# Nanobody design against a Roseovarius polymer-forming cytoskeletal protein

The target is a polymer-forming cytoskeletal protein from Roseovarius, or possibly one domain of it. The binding site is a set of strands and adjoining loops near its N-terminus, and the binder is a 118-residue nanobody (VHH). All structures and binding effects described here are computed rather than measured.

Target sequence: MTDSVIEEDLIIEGNINASKGDLDIKGRVTGNVNAHAVKLHLKGSIDGELSAKIVTIEGKHKGSVQCDELTLTSTSDLNAKVAAQTMTTENGAKIAGTVKVTGKP

Starting nanobody: QVQLVESGGGLVQAGGSLRLSCVVSGSVFGYYNMGWYRQAPGKQRELVAAISSSGTTFYVDSVKGRFTISKDNAKKTVYLQMNSLKPEDTADYFCNLLNPIFSSGNVWGQGTQVTVSS

Predicted starting complex, target first:
């Protein structure tokens, strides 16, 4: 694998700092995630603080998201405080919580 | 009820290698994912590597290609082989169970110190 992948059978607790890398999450993470880009796959989940430049959410996230570009696909289930520059939501995305989208400068 | 004993740390020059060991007491070894964490002074404890009960591994990008996590179920032991060590790897290293229902980590061992000199 050329990217870092948390496979479906991995359930991780703790802080993950992959700030220079891309992280595909198919498993479950509880704690804080820092990466360059994060893709949270359909069966994956994050409970905690997610910080990255580019975030795509297909699965379930609870906690907070801070990023530049946030994409919520139709299967996403986000219950979080969101801070992003740009945000794209597909039809069917579920969002609960607070959202601050600042826009590009 | 679960005790974790880390060993194998020490002082090593940059480019060197160390192998850390973590002995896990209790009958639950093998059912849970296991992880190695590190904590540098003044910083939060961070995951370094993980291994699932089936042997699937994960490494953070800063150690990928240099560190190898493995386990020996018969010895109830998890290992971290650390090659091409850098001063930035200096930290206290801890193992723990990943993913018990209450895996928020209130029970930790004493850790093992790794110091990498330039």

Numbering is sequential along each chain, not by an antibody scheme. The site runs from target Asp3 to Leu23, with Arg28 nearby, and mixes hydrophobic residues such as Ile6, Leu10, Ile11 and Ile12 with the acidic Glu7, Asp9 and Glu13. The nanobody meets it with all three CDRs and its framework. Every mutation is on the binder, and each variant is built from the running best.

## CDR2 and the target's N-terminal segment

The first variant changes Ser52 to Ala, Ser54 to Asp, Phe58 to Pro and Ser104 to Asp. Ser52 and Ser54 hydrogen-bond to target Asp9, Phe58 packs against target Ile6, Ile12, Ile16 and Leu23, and Ser104 grazes target Glu13. Predicted binding is diminished, and the starting design stays. No reliable pose emerges. Plausible costs include the lost hydroxyls, the lost ring and new negative charges beside acidic target residues.

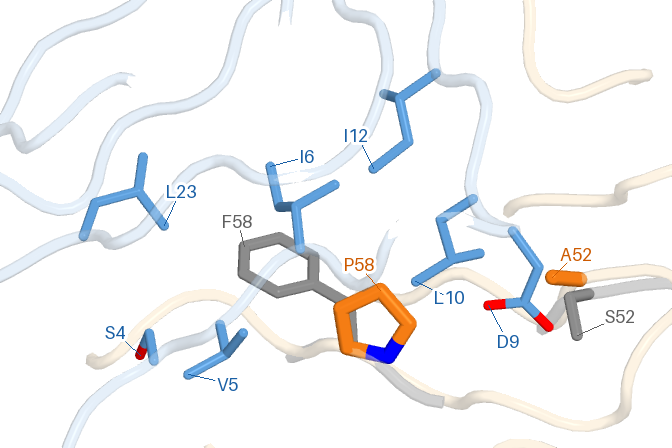
Phe58 to Pro and Ser52 to Ala, overlaid on the earlier pose near target Ile6, Asp9 and Ile12, with old side chains gray, new ones orange and target residues blue. These views use one predicted model apiece and draw its polar contacts as dashes; some don't hold up in repeat predictions, and the text doesn't count them.

The next variant carries Asn33 to Ile, Ser54 to Arg and Tyr59 to Ile. Asn33, in CDR1, hydrogen-bonds to the backbone of target Ile11, Ser54 bonds to target Asp9, and Tyr59 brushes target Ser4. Predicted affinity increases, making this the running best. Ile33 packs on target Leu10 and Ile11, Arg54 forms a salt bridge with target Asp9, and Ile59 stays peripheral. In CDR3, Leu98 gains contact with target Ile11 and Asn106 bonds to target Glu13. Hydrophobic packing and charge pairing could both contribute.

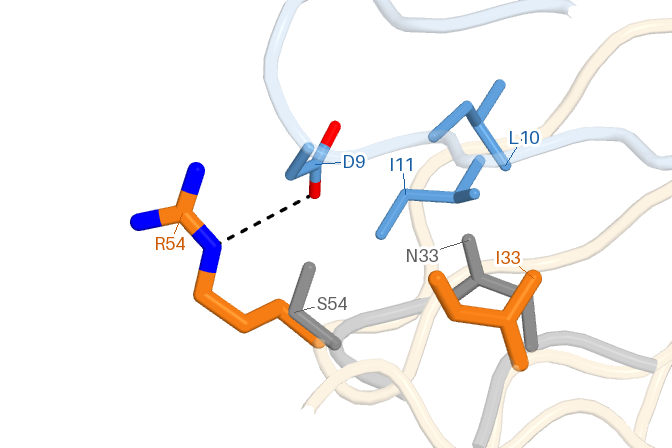
Asn33 to Ile and Ser54 to Arg beside target Asp9, Leu10 and Ile11.

Ile33 to Met, Arg54 to Asn, Ser104 to Lys and Asn106 to His follow. Ile33, Arg54 and Asn106 hold the contacts just described, while Ser104 has no steady partner. The substitutions are predicted to reduce affinity sharply and are dropped. The complex cannot be modelled with confidence, perhaps because several contacts are disturbed at once.

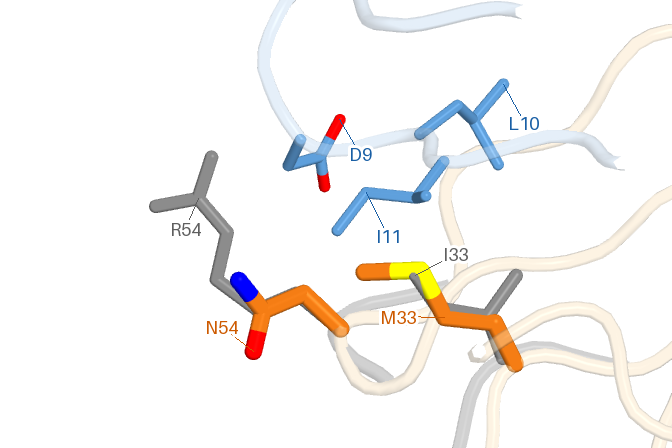
Ile33 to Met and Arg54 to Asn beside target Asp9, Leu10 and Ile11.

Here Ser52 to Leu, Thr56 to Pro and Ile59 to Val are examined. Ser52 and Thr56 both hydrogen-bond to target Asp9, Thr56 also packs on target Glu7, and Ile59 skims target Ser4. Predicted binding is greatly diminished, with no dependable pose. Neither leucine nor proline can donate a side-chain hydrogen bond, so the target's carboxylate probably loses partners.

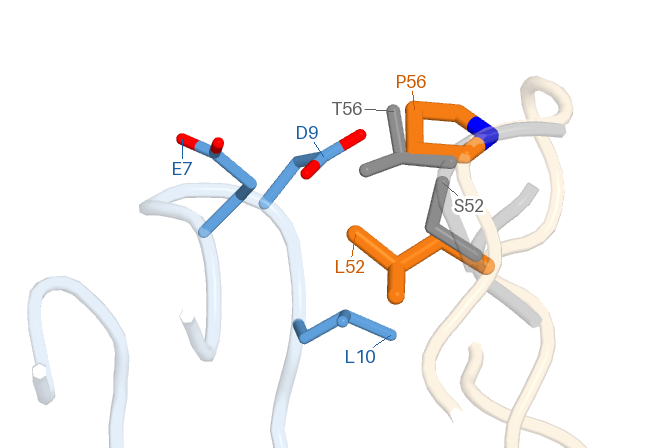
Ser52 to Leu and Thr56 to Pro, overlaid on the earlier pose near target Glu7, Asp9 and Leu10.

Another variant combines Arg54 to Asn, Phe58 to Tyr and Ser103 to Lys. Arg54 pairs with target Asp9, Phe58 lies against target Ser4, Val5, Ile6, Ile16 and Leu23, and Ser103 grazes target Glu13. Predicted affinity falls far below the running best, and the pose is uncertain. An added hydroxyl may fit poorly in a largely nonpolar patch, but the loss of the arginine is another candidate.

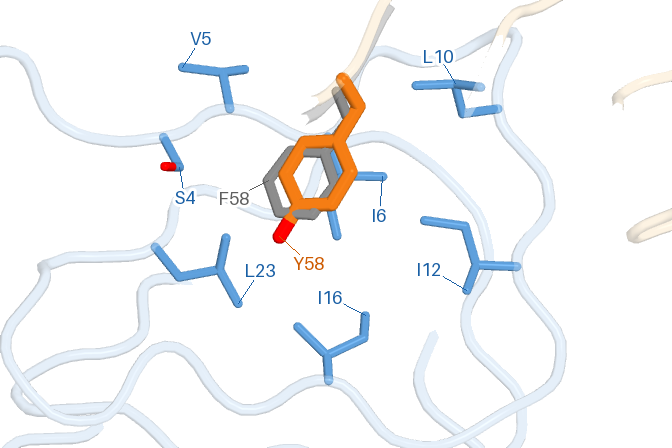
Phe58 to Tyr, overlaid on the earlier pose among target Val5, Ile6, Ile16 and Leu23.

## CDR3 along the target's Ile11–Glu13 strand

Asn106 to Pro replaces a residue that hydrogen-bonds to and packs on target Glu13. The substitution is predicted to enhance affinity and is carried forward. Pro106 keeps the packing without the hydrogen bond, and binder Ala50 loses contact with target Ile12. The contacts do not explain the gain; proline may stiffen CDR3 in a useful shape.

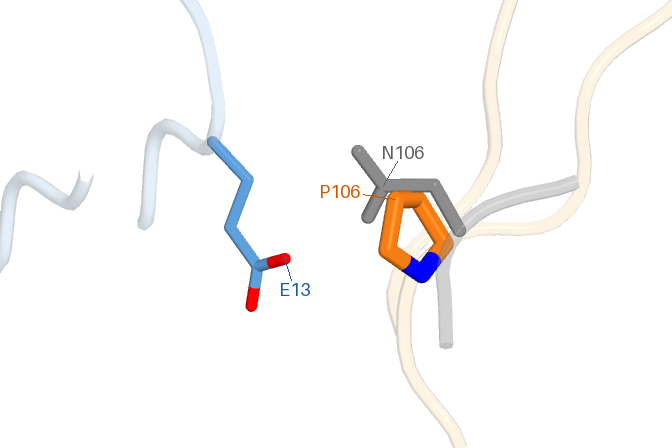
Asn106 to Pro beside target Glu13.

Leu98 to Ile and Ser103 to Pro are examined next. Leu98 packs on target Ile11 and Glu13, while Ser103 makes no steady contact. Predicted binding is enhanced, and both mutations join the running best. Ile98 also reaches target Ile12, while Pro103 stays off the target. The β-branched side chain may fit the strand better, or the proline may restrain the loop.

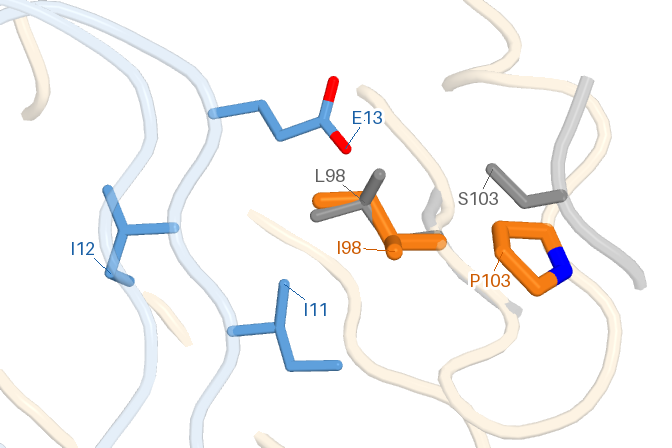
Leu98 to Ile and Ser103 to Pro near target Ile11, Ile12 and Glu13.

## The CDR2 strand and neighbouring loops

This variant carries Thr57 to Tyr, Phe58 to Ile and Ile98 to Ser. Thr57 brushes target Leu10, Phe58 covers target Ser4, Val5, Ile6 and Leu23, and Ile98 spans target Ile11 to Glu13. Predicted affinity decreases steeply relative to the running best. Tyr57 remains marginal, Ile58 packs only on target Ile6 and Leu10, and Ser98 hardly reaches the strand. Shrinking both hydrophobic side chains likely leaves the interface underpacked.

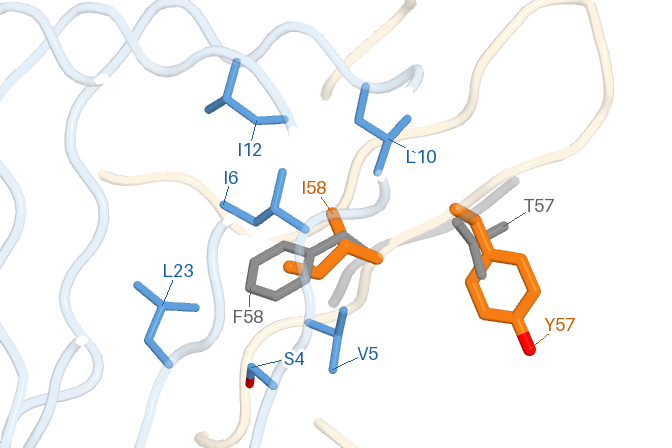
Phe58 to Ile and Thr57 to Tyr near target Val5, Ile6, Leu10 and Leu23.

Tyr31 to Trp, Thr57 to Val and Phe58 to Met come together. Tyr31, in CDR1, hydrogen-bonds to the side chain and backbone of target Asp9, while Thr57 and Phe58 sit as before. The substitutions are predicted to reduce affinity greatly, leaving no trustworthy pose. Tryptophan lacks the tyrosine hydroxyl, and flexible methionine may be a poor substitute for a flat ring.

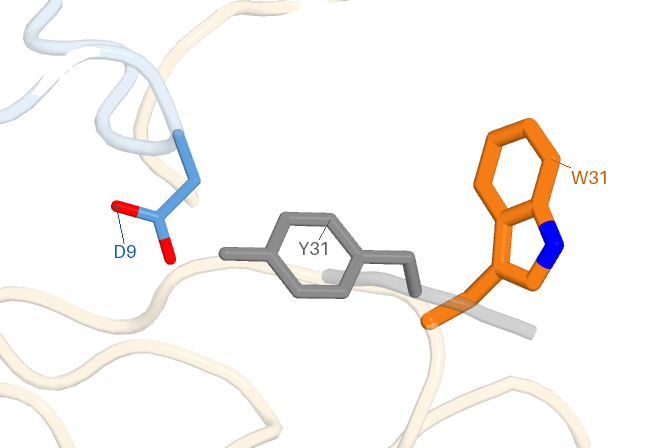
Tyr31 to Trp, overlaid on the earlier pose beside target Asp9.

Here Thr56 to Tyr, Phe58 to Pro and Ile59 to Leu are examined. Thr56 bonds to target Asp9 and packs on target Glu7 and Leu10, Phe58 covers its hydrophobic patch, and Ile59 grazes target Ser4. Predicted binding is much diminished, and no clear pose results. Tyrosine may crowd the threonine's site, while proline removes the ring and could distort the binder's strand.

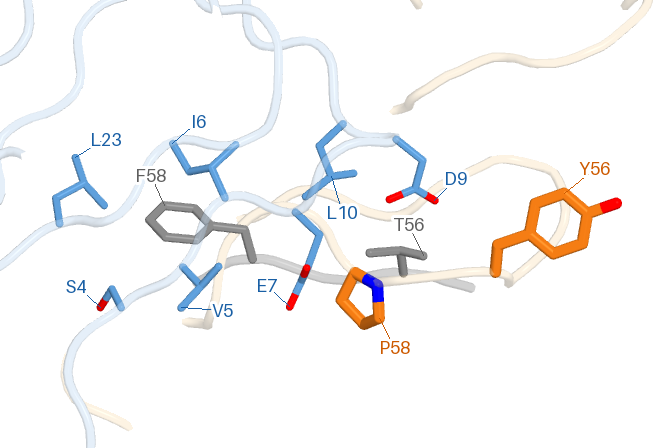
Phe58 to Pro and Thr56 to Tyr, overlaid on the earlier pose near target Ile6, Glu7, Asp9 and Leu23.

The next variant has Val28 to Asp, Ile33 to Thr, Ser53 to Thr and Ile101 to Arg. Only Ile33 has steady contacts, with target Leu10 and Ile11. Predicted affinity increases, and this becomes the running best. Thr33 both packs on target Ile11 and hydrogen-bonds to its backbone, while the other new residues stay off the target. Binder Tyr32 gains target Ile11, framework Glu46 bonds to target Asn17, and binder Tyr31 releases target Asp9. Threonine's methyl and hydroxyl plausibly suit a hydrophobic strand with exposed backbone, though its share of the gain is not isolated.

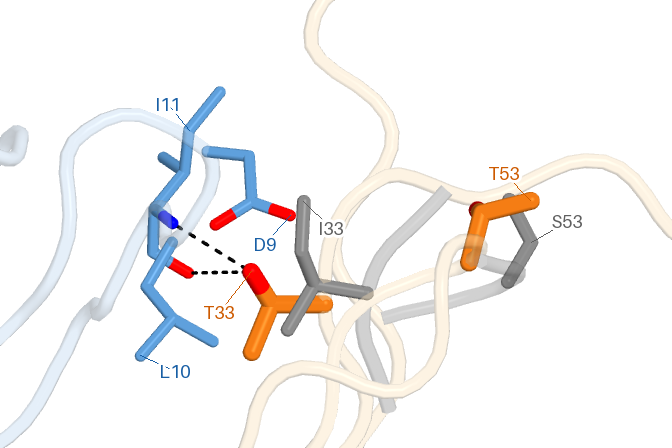
Ile33 to Thr and Ser53 to Thr near target Asp9, Leu10 and Ile11.

Thr33 to Ile, Phe58 to His and Asn96 to Ser alter that contact with target Ile11, the ring over target Ile6 and Leu23, and a glancing contact with target Glu13. The substitutions are predicted to reduce affinity sharply. Ile33 packs but cannot make the hydrogen bond, and Ser96 has no steady partner. His58 bonds to the backbone of target Val5 and packs only on Ile6. Binder Tyr32 and Ala50 also lose contact. The new polar bond apparently cannot offset these losses.

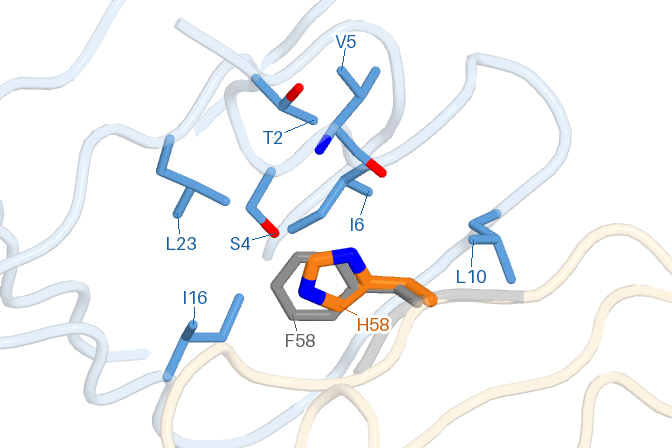
Phe58 to His among target Ser4, Val5, Ile6 and Leu23.

Thr33 to Ile is next examined with Arg54 to His, Thr57 to Val and Phe58 to Asn. Thr33 and Phe58 sit as before, Arg54 now only grazes target Asp9, and Thr57 skims target Val5 and Leu10. Predicted binding is greatly diminished. Asn58 hydrogen-bonds to target Ser4 and the Val5 backbone but leaves Leu23, while His54 and Val57 remain marginal. Ile33 again lacks the backbone bond, and binder Ala50 and Ile98 lose target Ile12. Extra hydrogen bonds seem a poor trade for nonpolar packing here.

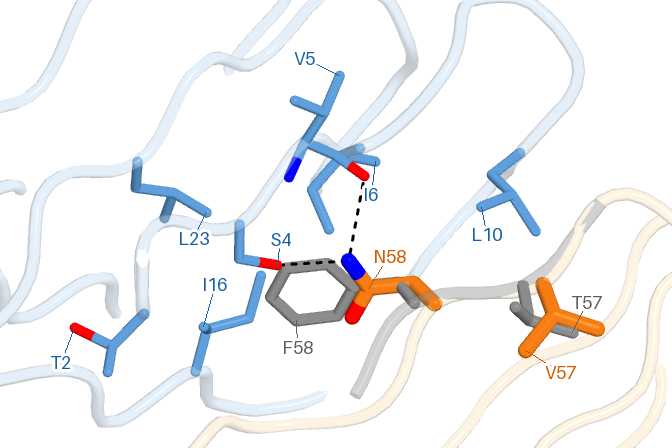
Phe58 to Asn and Thr57 to Val near target Ser4, Val5, Ile6 and Leu10.

## Packing around target Ile11 and Ile12

One variant changes only Ile98 to Gly, removing the side chain that lies across target Ile11, Ile12 and Glu13. Predicted affinity decreases relative to the running best. Gly98 scarcely touches the strand, and binder Tyr32 loses target Ile11. Ile98 therefore appears to contribute directly and may also support CDR1 packing.

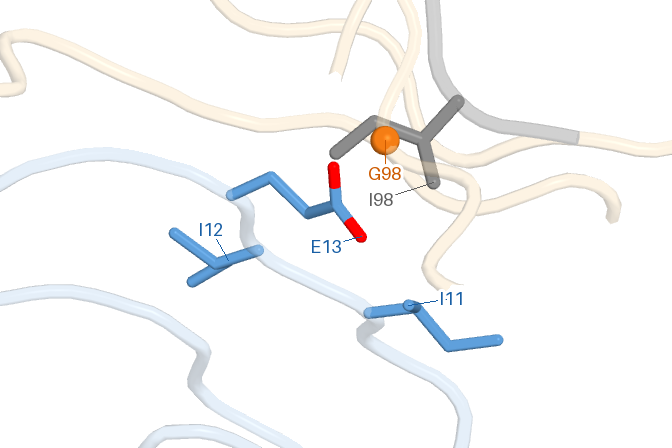
Ile98 to Gly beside target Ile11, Ile12 and Glu13.

Tyr32 to Phe, Ala50 to Thr and Phe58 to Val change residues that pack on target Ile11, Ile12 and the Ile6–Leu23 patch, respectively. The substitutions are predicted to reduce affinity greatly, and the pose is unresolved. Threonine may crowd target Ile12, and valine is probably too short to replace the ring.

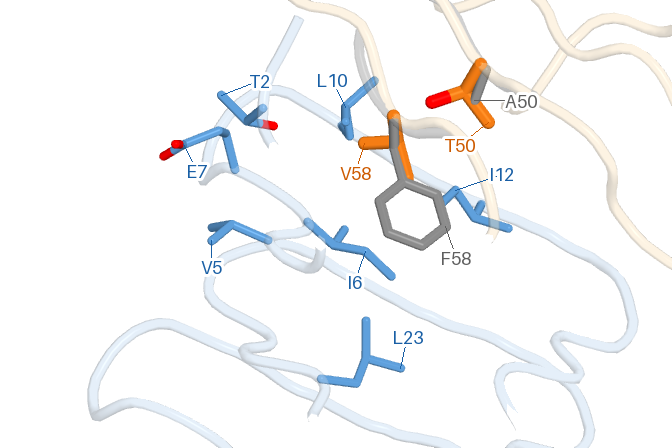
Phe58 to Val and Ala50 to Thr, overlaid on the earlier pose near target Ile6, Ile12 and Leu23.

Here Tyr32 to Lys is examined alone, replacing the ring that rests on target Ile11. Predicted binding is greatly diminished. Lys32 finds no steady contact, and binder Glu46 loses target Asn17. A flexible, charged side chain likely offers the isoleucine a poor packing surface.

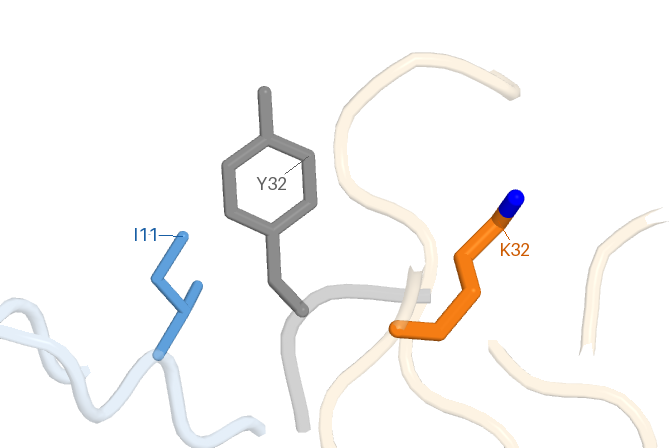
Tyr32 to Lys beside target Ile11.

Another variant pairs Tyr32 to Pro with Pro100 to Arg. Tyr32 packs on target Ile11, and Pro100, in CDR3, brushes target Ile11 and Arg28. Predicted affinity decreases relative to the running best. Both new residues pack on target Ile11, but binder Ile98 loses target Ile12. Keeping Ile11 covered may be why the drop is smaller than with Lys32.

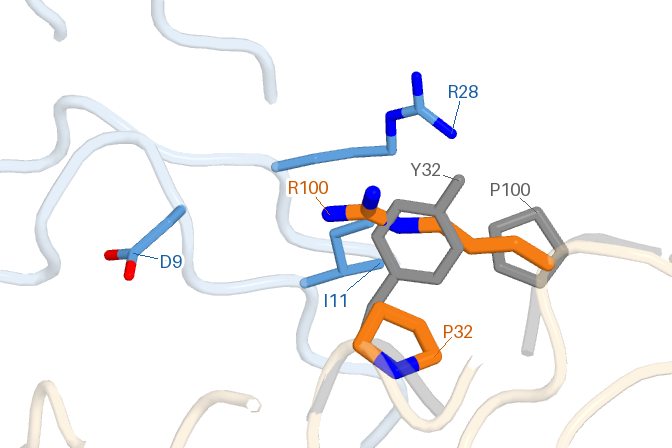
Tyr32 to Pro and Pro100 to Arg near target Asp9, Ile11 and Arg28.

Tyr32 to Asn, Arg54 to Trp, Ile59 to Leu and Pro100 to Asp come together. Tyr32 and Pro100 sit as before, Arg54 grazes target Asp9, and Ile59 has no steady contact. The substitutions are predicted to reduce affinity sharply. Trp54 packs on target Asp9 and Leu59 skims target Ser4, but neither Asn32 nor Asp100 holds a contact. Uncovering target Ile11 is again a likely cost.

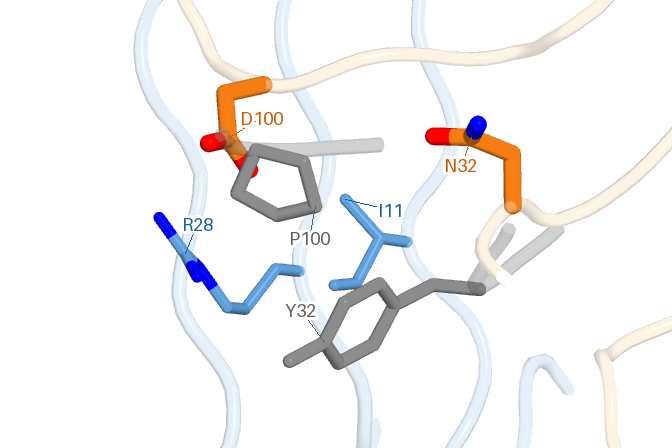
Pro100 to Asp and Tyr32 to Asn near target Ile11 and Arg28.

Here Thr33 to Asn, Thr56 to Ser and Pro106 to Gln are examined. Thr33 engages target Ile11, Thr56 contacts target Glu7, Asp9 and Leu10, and Pro106 packs on target Glu13. Predicted binding is much diminished. Asn33 and Ser56 keep their hydrogen bonds, and Gln106 still packs on target Glu13. However, Ser56 packs only on target Glu7, and binder Tyr32 and Glu46 lose target Ile11 and Asn17. The missing methyl at 56 and a looser CDR3 may both contribute.

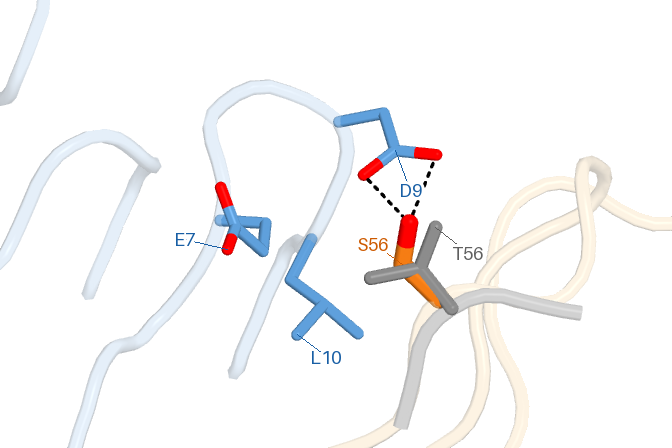
Thr56 to Ser beside target Glu7, Asp9 and Leu10.

## The whole interface

The best design overall is the variant that introduces Thr33. It differs from the start at Asp28, Thr33, Thr53, Arg54, Ile59, Ile98, Arg101, Pro103 and Pro106. Its predicted binding is far better than the starting design's, and its interface is modelled with confidence.

Final nanobody: QVQLVESGGGLVQAGGSLRLSCVVSGSDFGYYTMGWYRQAPGKQRELVAAISTRGTTFIVDSVKGRFTISKDNAKKTVYLQMNSLKPEDTADYFCNLINPRFPSGPVWGQGTQVTVSS

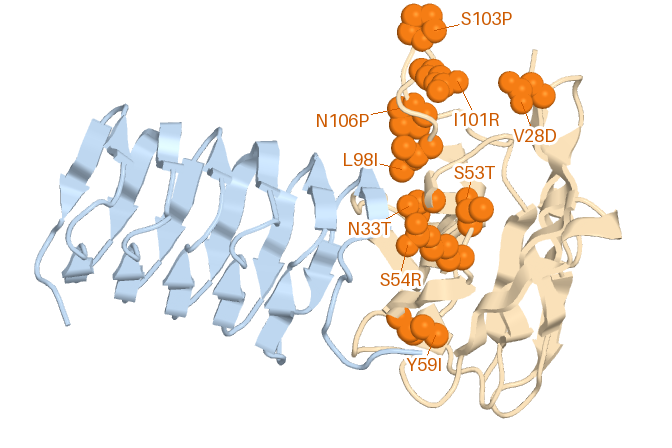
The final complex, with the target pale blue, the binder pale orange and side chains that differ from the start as orange spheres.

The predictions favor nonpolar cover for target Ile11 and Ile12, supplied by binder Tyr32, Thr33, Leu47, Ala50 and Ile98. Single mutations support the ring at 32 and the hydrophobic side chain at 98, along with proline at 106. At 33 they lean toward threonine, which both packs and bonds to the target backbone. They also favor Phe58 over the target's Val5, Ile6 and Leu23: every variant replacing it fares worse, although each carries other mutations.

Around target Asp9, the models favor small hydroxyl-bearing residues, binder Ser52 and Thr56; the Arg54 salt bridge does not persist in the final design. Framework Tyr37, Arg45, Glu46, Leu47, Asp61 and Lys64 supply further hydrogen bonds and are never varied, so their importance is untested. The predictions argue against shrinking the hydrophobic contacts, trading their packing for polar bonds, placing a charged or small polar residue at 32, or putting proline or bulky side chains in place of the hydroxyls at 52 and 56.